# Side-chain edits at a nanobody interface with an ERCC4 domain-containing protein

A phenylalanine sat at the end of the target's last helix, one residue short of the C-terminus of the chain shown. The site around it took in the helix's alanines, valines and glutamates, a neighboring loop and the N-terminal segment. The target was an ERCC4 domain-containing protein from Planctomycetota, possibly a single domain of it, and the binder was a 113-residue nanobody (VHH).

Target sequence: MKLSPTLIIDTREQAPFVFANLPSEPGTLDTGDYSVRGLEHLVAVERKSLDDLLACVGRERDRFKRELQRLRAYRFRLLIVEATAADLEQGAYPGGGEGARPLWRSKLTPAHVLGSLAAWTAQYTLPVWLGGTHDEAGRFAERFLYQAARTVAGEAEAVFG

Starting nanobody: DVQLQASGGGSVQAGGSLRLSCVASQNISKLIIMGWYRQVPGSQRERVALIFYGLTIYAGSVEGRFTISRDNAKNSIYLQMNNLKPEDSAVYYCRAYSRGDYWGQGTQVTVSS

The predicted pose of the binder on its target:
């Protein structure tokens, strides 16, 4: 049996991924930036740029923790961060050139950021993927969304023999 | 329990189209999985298409040519069959699963070359 799911991009997503392999359409999601059509109550992927992540560690922390609590209701959930581990540990901005501001110019340190990710992963049972560039993160999100849909389809096939 | 009534079969030339219907005796929103199967005499029934939540899945031999859909208001699922080939000739059955496993009676599809 062949599966071809349609992906949902939340209408509020400011920097949508471009999915190379699966069709997508806009939709309104209660939680997260991406889902699968027909599985919107089971699948949620949240995208954070490095700058968005830093805001969530700092001034937007309480609002983001409410989002993390909502994510717990999803069978398939993922936080994708558009950075590498090296970016977070060393405080360098991805793609920075001469004059680029250091990641840590605010009072946030690598320890605060990494500690927050570890705490959120543990406290909210939330898979976190450090996806690198926007395009690399988008490819992983597409794979994750497909695997969520495939898992559900496989359960249906197992029942139907 | 659930009763399923399949219809819409018939004879058609290769390349033609048919639309099968399956009407349920109960509200199909409570049916977890529905689908279409087909059987050629002397063979096992084979899965053609399933619908589960908003997902649709197809046998490789019909992908791109057949479309399964559901209409909750009419308590029905459908199989739109396009670009029919002689090898699509079979008895087509609808199936539903919830607390039990339910089959409709077949509807014959015959595709001539």
């Amino acid at each position: 049996m062949k599966l071809s799911p349609t992906l949902i991009i939340d209408t509020r997503e400011q920097a949508p991924f471009v999915f190379a392999n699966l069709p997508s359409e806009p939709g309104t999601l209660d939680t997260g930036d991406y889902s699968v059509r027909g599985l919107e109550h089971l699948v949620a992927v949240e995208r954070k740029s490095l700058d968005d992540l830093l805001a969530c560690v700092g001034r937007e922390r309480d609002r983001f923790k409410r989002e993390l609590q909502r994510l717990r209701a999803y069978r398939f959930r993922l936080l994708i961060v558009e950075a590498t581990a090296a970016d977070l540990e060393q405080g360098a901005y991805p793609g920075g050139g001469e004059g680029a501001r250091p990641l840590w110019r605010s009072k946030l340190t690598p320890a605060h950021v990494l500690g927050s990710l570890a705490a959120w992963t543990a406290q909210y049972t939330l898979p976190v993927w450090l996806g690198g560039t926007h395009d690399e993160a988008g490819r992983f999100a597409e794979r994750f969304l497909y695997q969520a849909a495939r898992t559900v389809a496989g359960e249906a096939e197992a029942v139907f023999g | 329990d659930v009763q399923l009534q399949a219809s819409g079969g018939g004879s058609v030339q290769a390349g033609g189209s048919l639309r099968l219907s399956c009407v349920a005796s109960q509200n199909i929103s409570k049916l977890i999985i529905m689908g279409w199967y087909r059987q050629v005499p002397g063979s096992q029934r084979e899965r053609v298409a399933l619908i589960f939540y908003g997902l649709t899945i197809y046998a490789g031999s019909v992908e791109g040519r057949f479309t399964i859909s559901r209409d909750n208001a009419k308590n029905s699922i459908y199989l739109q069959m396009n670009n029919l080939k002689p090898e699509d000739s079979a008895v087509y059955y609808c199936r539903a699963y919830s607390r039990g496993d339910y089959w409709g009676q077949g509807t014959q599809v015959t595709v001539s070359s």

All structures and changes in binding described here were computed, and none was measured. Residues are numbered sequentially along each chain, without an antibody numbering scheme. Every edit was made in the binder, and each candidate was built from and compared with the template, the best design up to that point.

## The CDR loops along the C-terminal helix

The first candidate carried L55P in CDR2, where Leu55 had rested against the target's Leu39, Ala149 and Val152. The predicted effect was negative. The candidate could not be placed reliably on the target, so its contacts were unknown. Proline is shorter than leucine and restricts the backbone, and either property could have spoiled the fit to this hydrophobic patch.

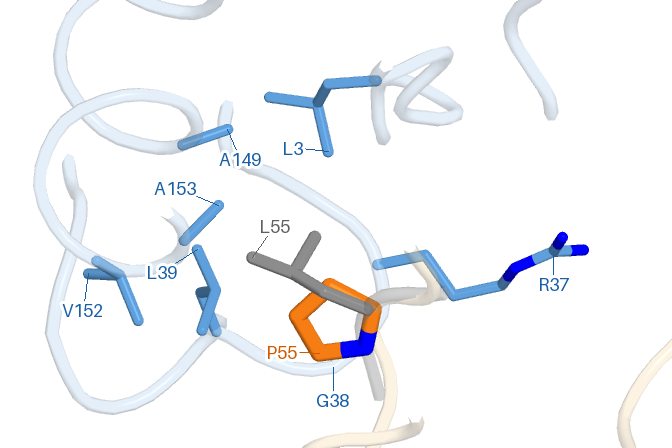
L55P is shown with the variant laid onto the earlier design's pose, near target Leu39, Ala149 and Val152, with the old side chain gray, the new one orange and target residues blue. The close-ups each come from a single predicted structure, whose polar contacts are dashed; the text goes by what most predictions agree on, which may be fewer bonds.

G54L in CDR2 was next combined with Y97M in CDR3. Gly54 had only grazed the target's Arg37 and Gly38, while Tyr97 lay against its Val159 and Phe160. The pair was computed to be unfavorable. Again no dependable binding geometry emerged, and the cost of adding bulk at the glycine could not be separated from any cost of replacing the tyrosine.

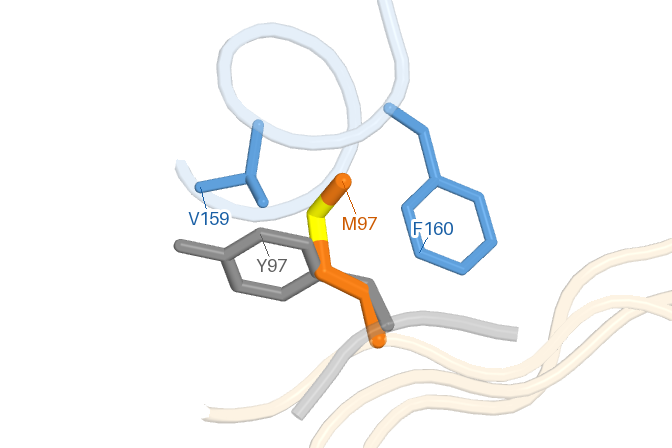
Y97M is shown beside target Val159 and Phe160.

Another candidate paired I33Y with G54Q. Ile33 of CDR1 had contacted target Ala156, Val159 and Phe160, and Gly54 lay at the margin of the target's loop. Together the edits were expected to hurt, and the position of the binder was uncertain. Both enlarged a residue near the target, so crowding was plausible, but neither could be singled out. The starting design remained the template.

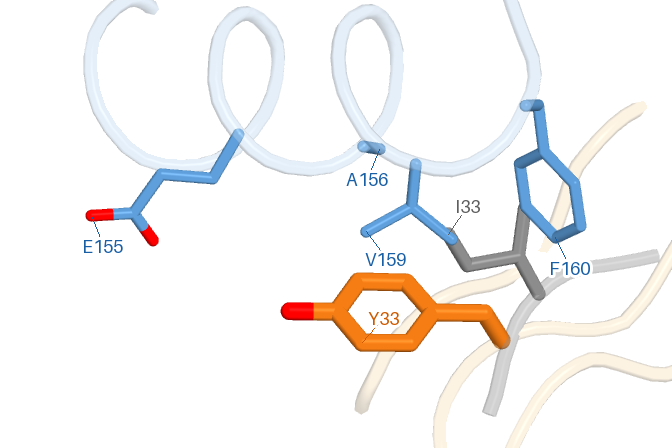
I33Y is shown with target Glu155, Ala156, Val159 and Phe160.

## CDR2 between the N-terminal segment and the helix

Y58W changed a CDR2 tyrosine whose link to the target was a backbone-to-backbone hydrogen bond with Lys2. The predicted effect was strongly positive, and this candidate became the template. Trp58 kept the hydrogen bond and also lay against target Lys2, Leu3 and Ser4. Elsewhere, binder Phe52 gained contact with Ala153 and binder Ile57 with Lys2, while binder Glu63 left Lys2. The broad indole probably covered a stretch of the target that the smaller ring had left open.

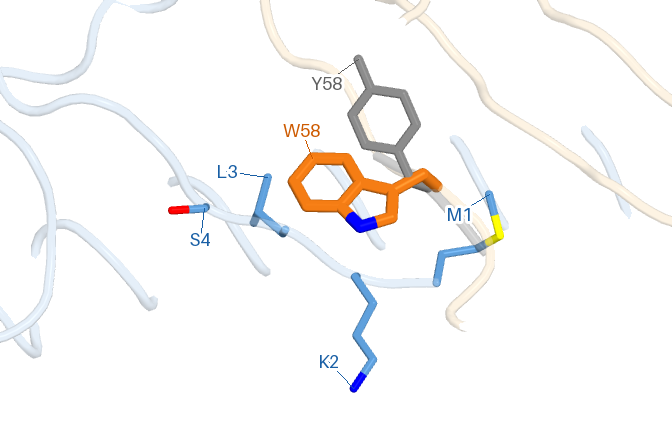
Y58W is shown along target Met1, Lys2, Leu3 and Ser4.

L50Y and A96Y were then introduced together. Leu50 in CDR2 had leaned on the target's Phe160, which Ala96 in CDR3 only skimmed. This combination was computed to be unfavorable. Tyr50 touched target Met1 and Phe160, and Tyr96 made no lasting contact. Binder Phe52 shifted from Ala153 toward Glu155, and binder Leu55 gained Leu3 and Ala153. Framework Arg47, however, lost target Glu157, including a hydrogen bond to its backbone. That loss may have mattered, although the pair did not reveal which edit caused it.

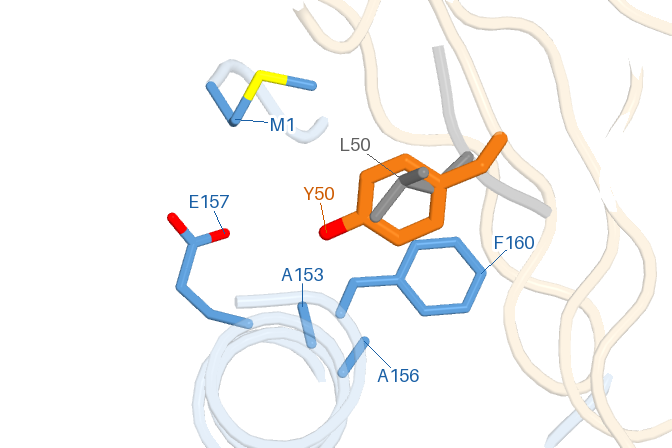
L50Y is shown among target Met1, Ala156, Glu157 and Phe160.

The single edit F52L replaced a CDR2 ring that lay across Val152, Ala153 and Ala156 of the target helix. It was expected to hurt severely. No trustworthy arrangement of the complex was obtained. Because alanines offer little relief, a side chain here may need length or breadth to cover the surface, and the short, branched leucine probably fell short despite being hydrophobic.

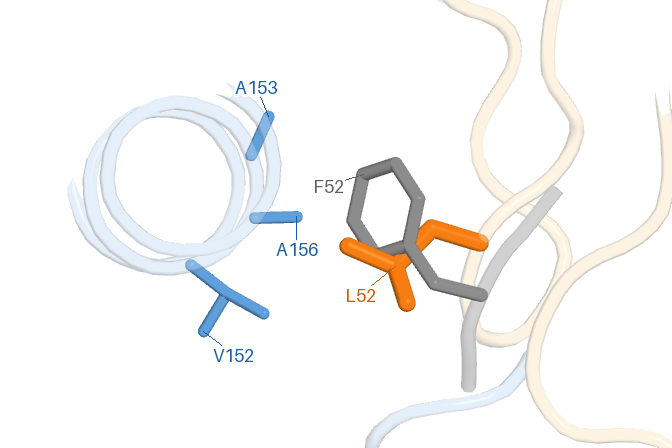
F52L is shown facing target Val152, Ala153 and Ala156.

G54L was then examined alone, at the glycine that brushed target Arg37 and Gly38. Its predicted effect was negative. Leu54 did settle against both residues, and binder Glu63 formed a salt bridge with target Lys2, but the adjacent binder Tyr53 lost Leu39 and Val152. The added side chain seemed to gain peripheral contact at the expense of its neighbor's hydrophobic packing. A need for glycine's small size or flexibility would also fit both earlier candidates edited here.

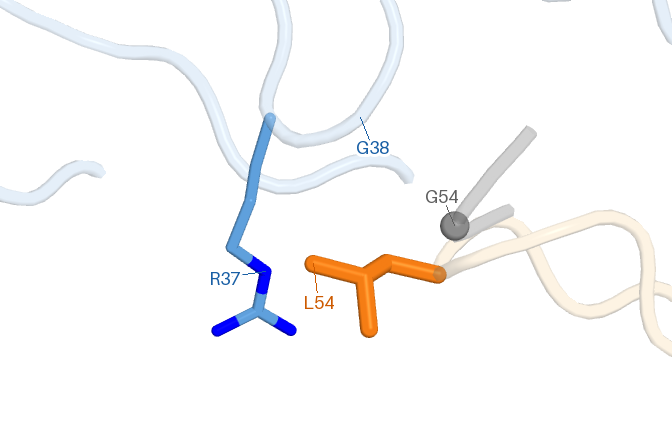
G54L is shown next to target Arg37 and Gly38.

In the following candidate, I57M altered a CDR2 residue that touched target Met1, Lys2, Leu3 and Glu157. The edit was computed to be favorable and was carried forward alongside Trp58. Met57 contacted Met1 and Ala153. Binder Tyr53 gained Leu42 and binder Leu55 gained Leu3, whereas binder Phe52 released Ala153. The unbranched, flexible methionine may have fitted better between the N-terminus and the helix, giving up charged neighbors for a more hydrophobic setting.

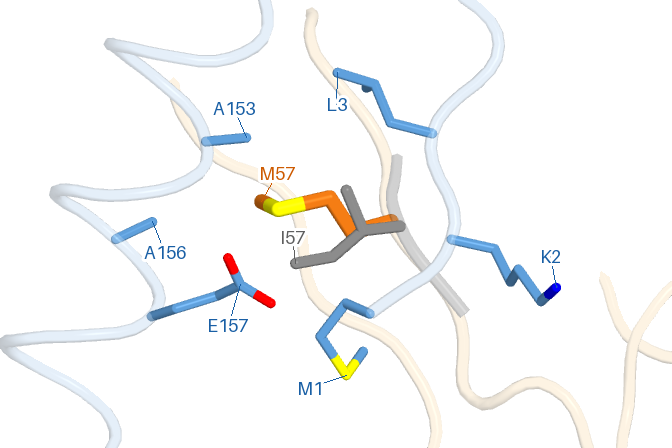
I57M is shown between target Met1, Lys2 and Leu3 and the helix residues Ala153 and Glu157.

## The surroundings of Phe160 and the adjoining hydrophobic patch

L50Y returned as a single edit, replacing the leucine beside target Phe160. It was expected to hurt. Tyr50 reached target Met1, Ala156 and Phe160, but binder Arg47 once more lost its packing and hydrogen bond with Glu157. Since both Tyr50 candidates shared this loss, the bulky ring probably interfered with the arginine's approach to the helix.

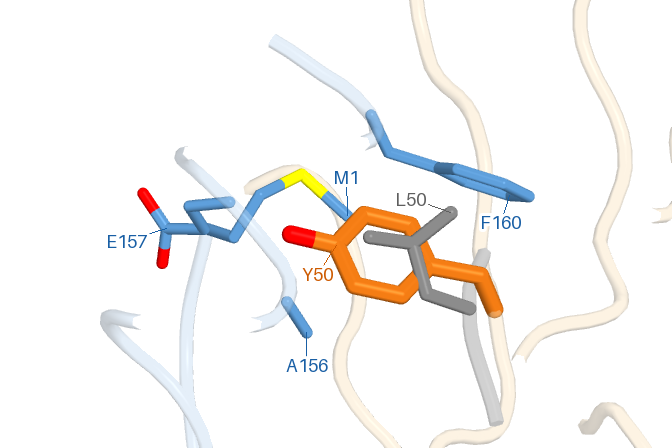
L50Y is shown with target Met1, Ala156, Glu157 and Phe160.

The next candidate combined L55Y with R95P. Leu55 had by now been surrounded by target Leu3, Leu39, Ala149, Val152 and Ala153, and Arg95 of CDR3 lay against Phe160. The predicted effect was strongly negative. Tyr55 kept Leu3 and Leu39 but exchanged the helix for Pro5 and Val36, while Pro95 still touched Phe160. Despite some new contacts elsewhere, binder Tyr37 lost its hydrogen bond to the Phe160 backbone, and binder Trp58 lost Leu3 and Ser4. An oversized ring and a constrained CDR3 backbone were both plausible causes, and their shares were unresolved.

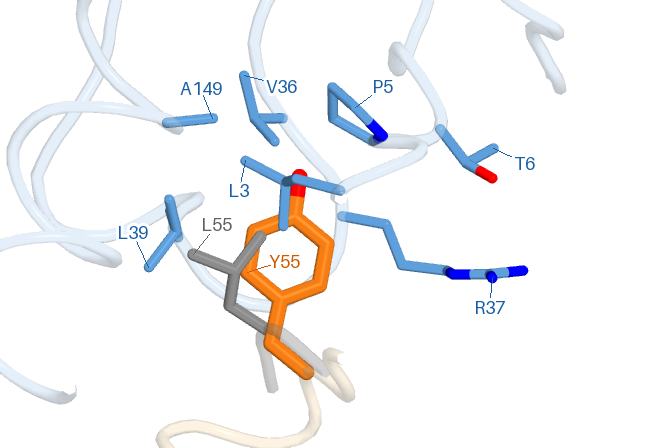
L55Y is shown among target Leu3, Pro5, Val36, Leu39 and Ala149.

## The N-terminal segment and the helix face

W58F changed the tryptophan that covered target Lys2, Leu3 and Ser4 and hydrogen-bonded to the Lys2 backbone. The candidate was computed to be unfavorable. Phe58 retained only the hydrogen bond. New contacts from binder Met57 to Lys2 and Leu3, and from binder Phe52 to Ala153, evidently did not compensate. An aromatic ring alone seemed insufficient, with the size of the indole the likelier requirement.

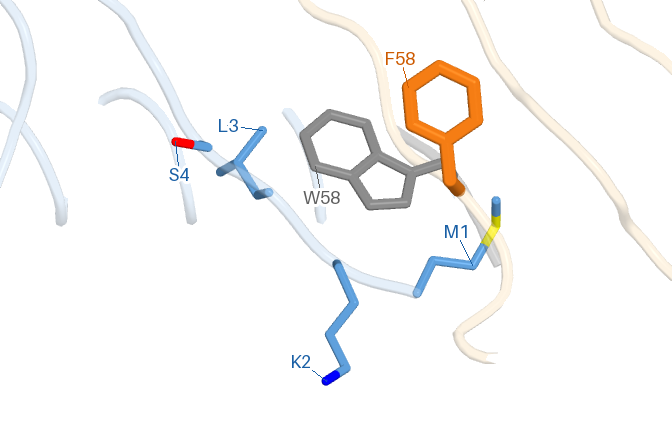
W58F is shown beside target Met1, Lys2, Leu3 and Ser4.

F52Y added a hydroxyl to the ring resting on target Val152 and Ala156. This edit was expected to help, and Tyr52 entered the template. Its partners were unchanged, although binder Leu50 and Met57 both gained contact with Ala156. The hydroxyl had no identified hydrogen bond, so the contacts explained the result only in part. The position may have suited a long side chain with a polar tip.

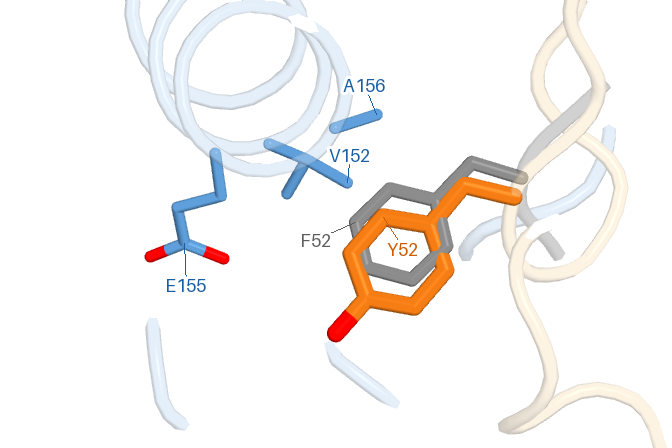
F52Y is shown against target Val152, Glu155 and Ala156.

With I33N, a polar amide replaced the CDR1 isoleucine that met target Ala156, Val159 and Phe160. The effect was predicted to be negative. Asn33 kept only Phe160, and binder Tyr37 lost its packing against that residue, while binder Tyr52 gained Glu155. Asparagine was probably a poor match for these nonpolar neighbors. Together with the less conclusive Tyr33 candidate, this suggested a preference for a compact hydrophobic residue.

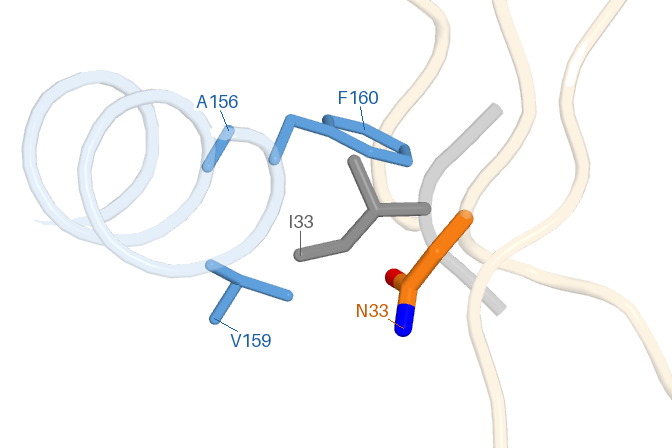
I33N is shown near target Ala156, Val159 and Phe160.

Y52K and Y97K then replaced two tyrosines at once. Tyr52 had lain on target Val152 and Ala156, and Tyr97 on Val159 and Phe160. The pair was computed to be favorable, and both lysines were retained in the new template. Each preserved its predecessor's contacts, and Lys52 added a salt bridge with target Glu155. Lysine can lay its methylene chain on a nonpolar surface while extending a charge beyond it, which the leucine tried at position 52 could not do. The salt bridge was an attractive explanation, but neither edit was tested alone.

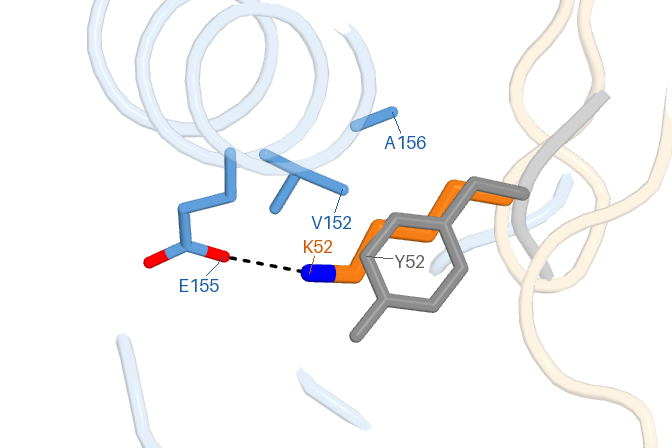
Y52K is shown with target Val152, Glu155 and Ala156.

W58Y restored the original residue in place of the tryptophan spanning target Lys2, Leu3 and Ser4. The reversion was expected to hurt. Tyr58 held the backbone hydrogen bond to Lys2 but lost the packing, although binder Tyr53 gained Val152 and binder Glu63 regained Lys2. The agreement with the phenylalanine candidate supported the inference that this segment needed the larger ring system.

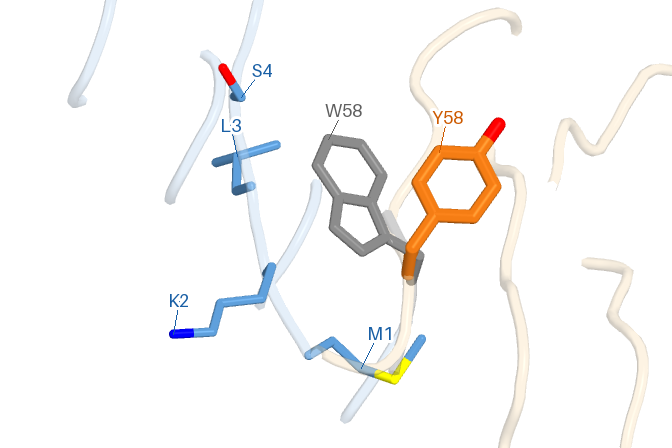
W58Y is shown along target Met1, Lys2, Leu3 and Ser4.

## The target loop and the flanks of CDR2

Y53D was made together with R95Q. Tyr53 of CDR2 had contacted target Leu39, His41 and Leu42, while Arg95 lay against Phe160 and hydrogen-bonded to its backbone. This candidate was computed to be highly unfavorable. Asp53 retained His41 and Leu42 but lost Leu39, and Gln95 touched Phe160 without the hydrogen bond. A carboxylate beside leucines and a missing polar anchor could each have been costly, and the pair did not distinguish them.

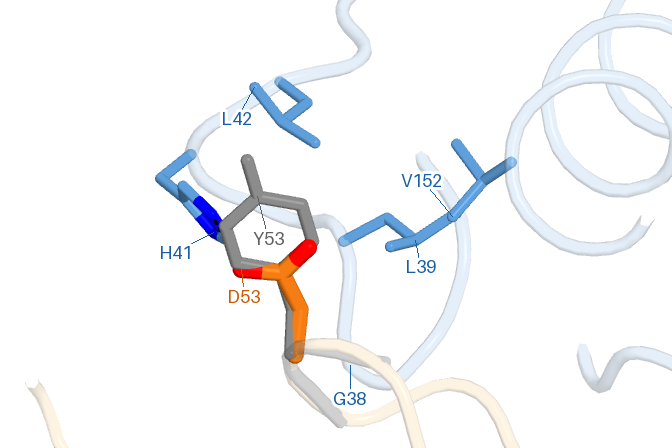
Y53D is shown beside target Leu39, His41 and Leu42.

L50I substituted an isomer for the leucine touching target Ala156, Glu157 and Phe160. The predicted effect was essentially neutral, and the template kept leucine. Ile50 contacted Met1 and Phe160, and no loss was seen at binder Arg47. The position appeared to accept either aliphatic shape more readily than a tyrosine ring.

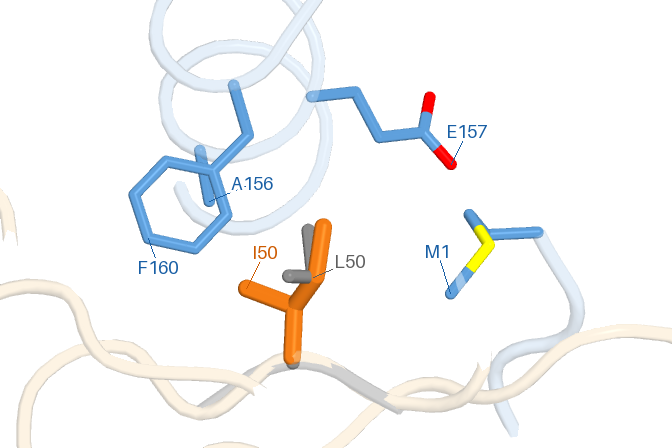
L50I is shown among target Met1, Ala156, Glu157 and Phe160.

T56A shortened a CDR2 threonine that had only marginal contact with target Leu3. It was expected neither to help nor to hurt appreciably and was not adopted. Ala56 was similarly peripheral, suggesting that this side chain contributed little to the interface.

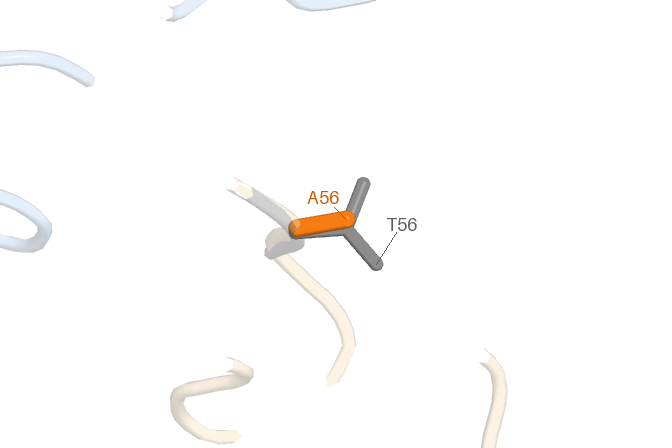
T56A is shown with no target residue close enough to be drawn.

## The interface as a whole

The best design was the template that received the paired lysines. It differed from the start by F52K, I57M, Y58W and Y97K. Its predicted binding was far better than the starting nanobody's, and its interface was modelled with confidence.

Final nanobody: DVQLQASGGGSVQAGGSLRLSCVASQNISKLIIMGWYRQVPGSQRERVALIKYGLTMWAGSVEGRFTISRDNAKNSIYLQMNNLKPEDSAVYYCRAKSRGDYWGQGTQVTVSS

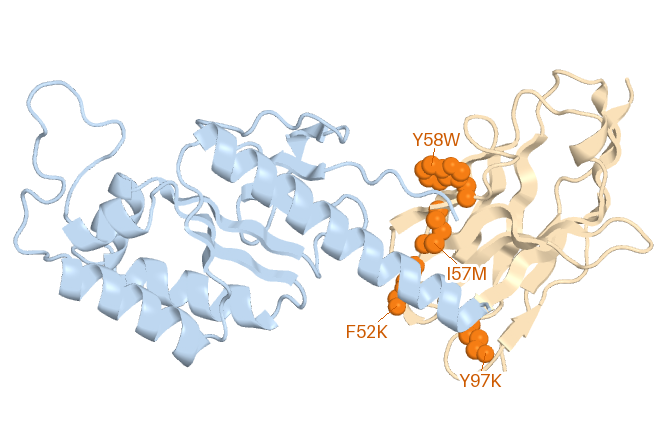
The whole final complex is shown with the target pale blue, the binder pale orange and the side chains that differ from the start as orange spheres.

At the target's N-terminal segment, the predictions favored tryptophan at binder position 58, adding broad packing to a backbone hydrogen bond, and flexible methionine at 57, bridging to the helix. Along the helix they favored a long side chain with a polar or charged tip at 52, where lysine could reach target Glu155. Binder Tyr53 and Leu55 covered the hydrophobic patch around target Leu39, and the intervening Gly54 formed a backbone hydrogen bond with target Gly38.

Around target Phe160, the predictions favored medium-sized aliphatic residues at binder positions 33 and 50, with binder Tyr37 and Lys97 also lining the ring. Binder Arg47 and Arg95 hydrogen-bonded to the backbone of target Glu157 and Phe160, though neither arginine's contribution was isolated. The predictions argued against smaller rings at 58, leucine at 52, added bulk at 54, proline at 55, tyrosine at 50 and asparagine at 33. More broadly, they disfavored side chains that gained contacts of their own while displacing a neighbor's packing or hydrogen bond.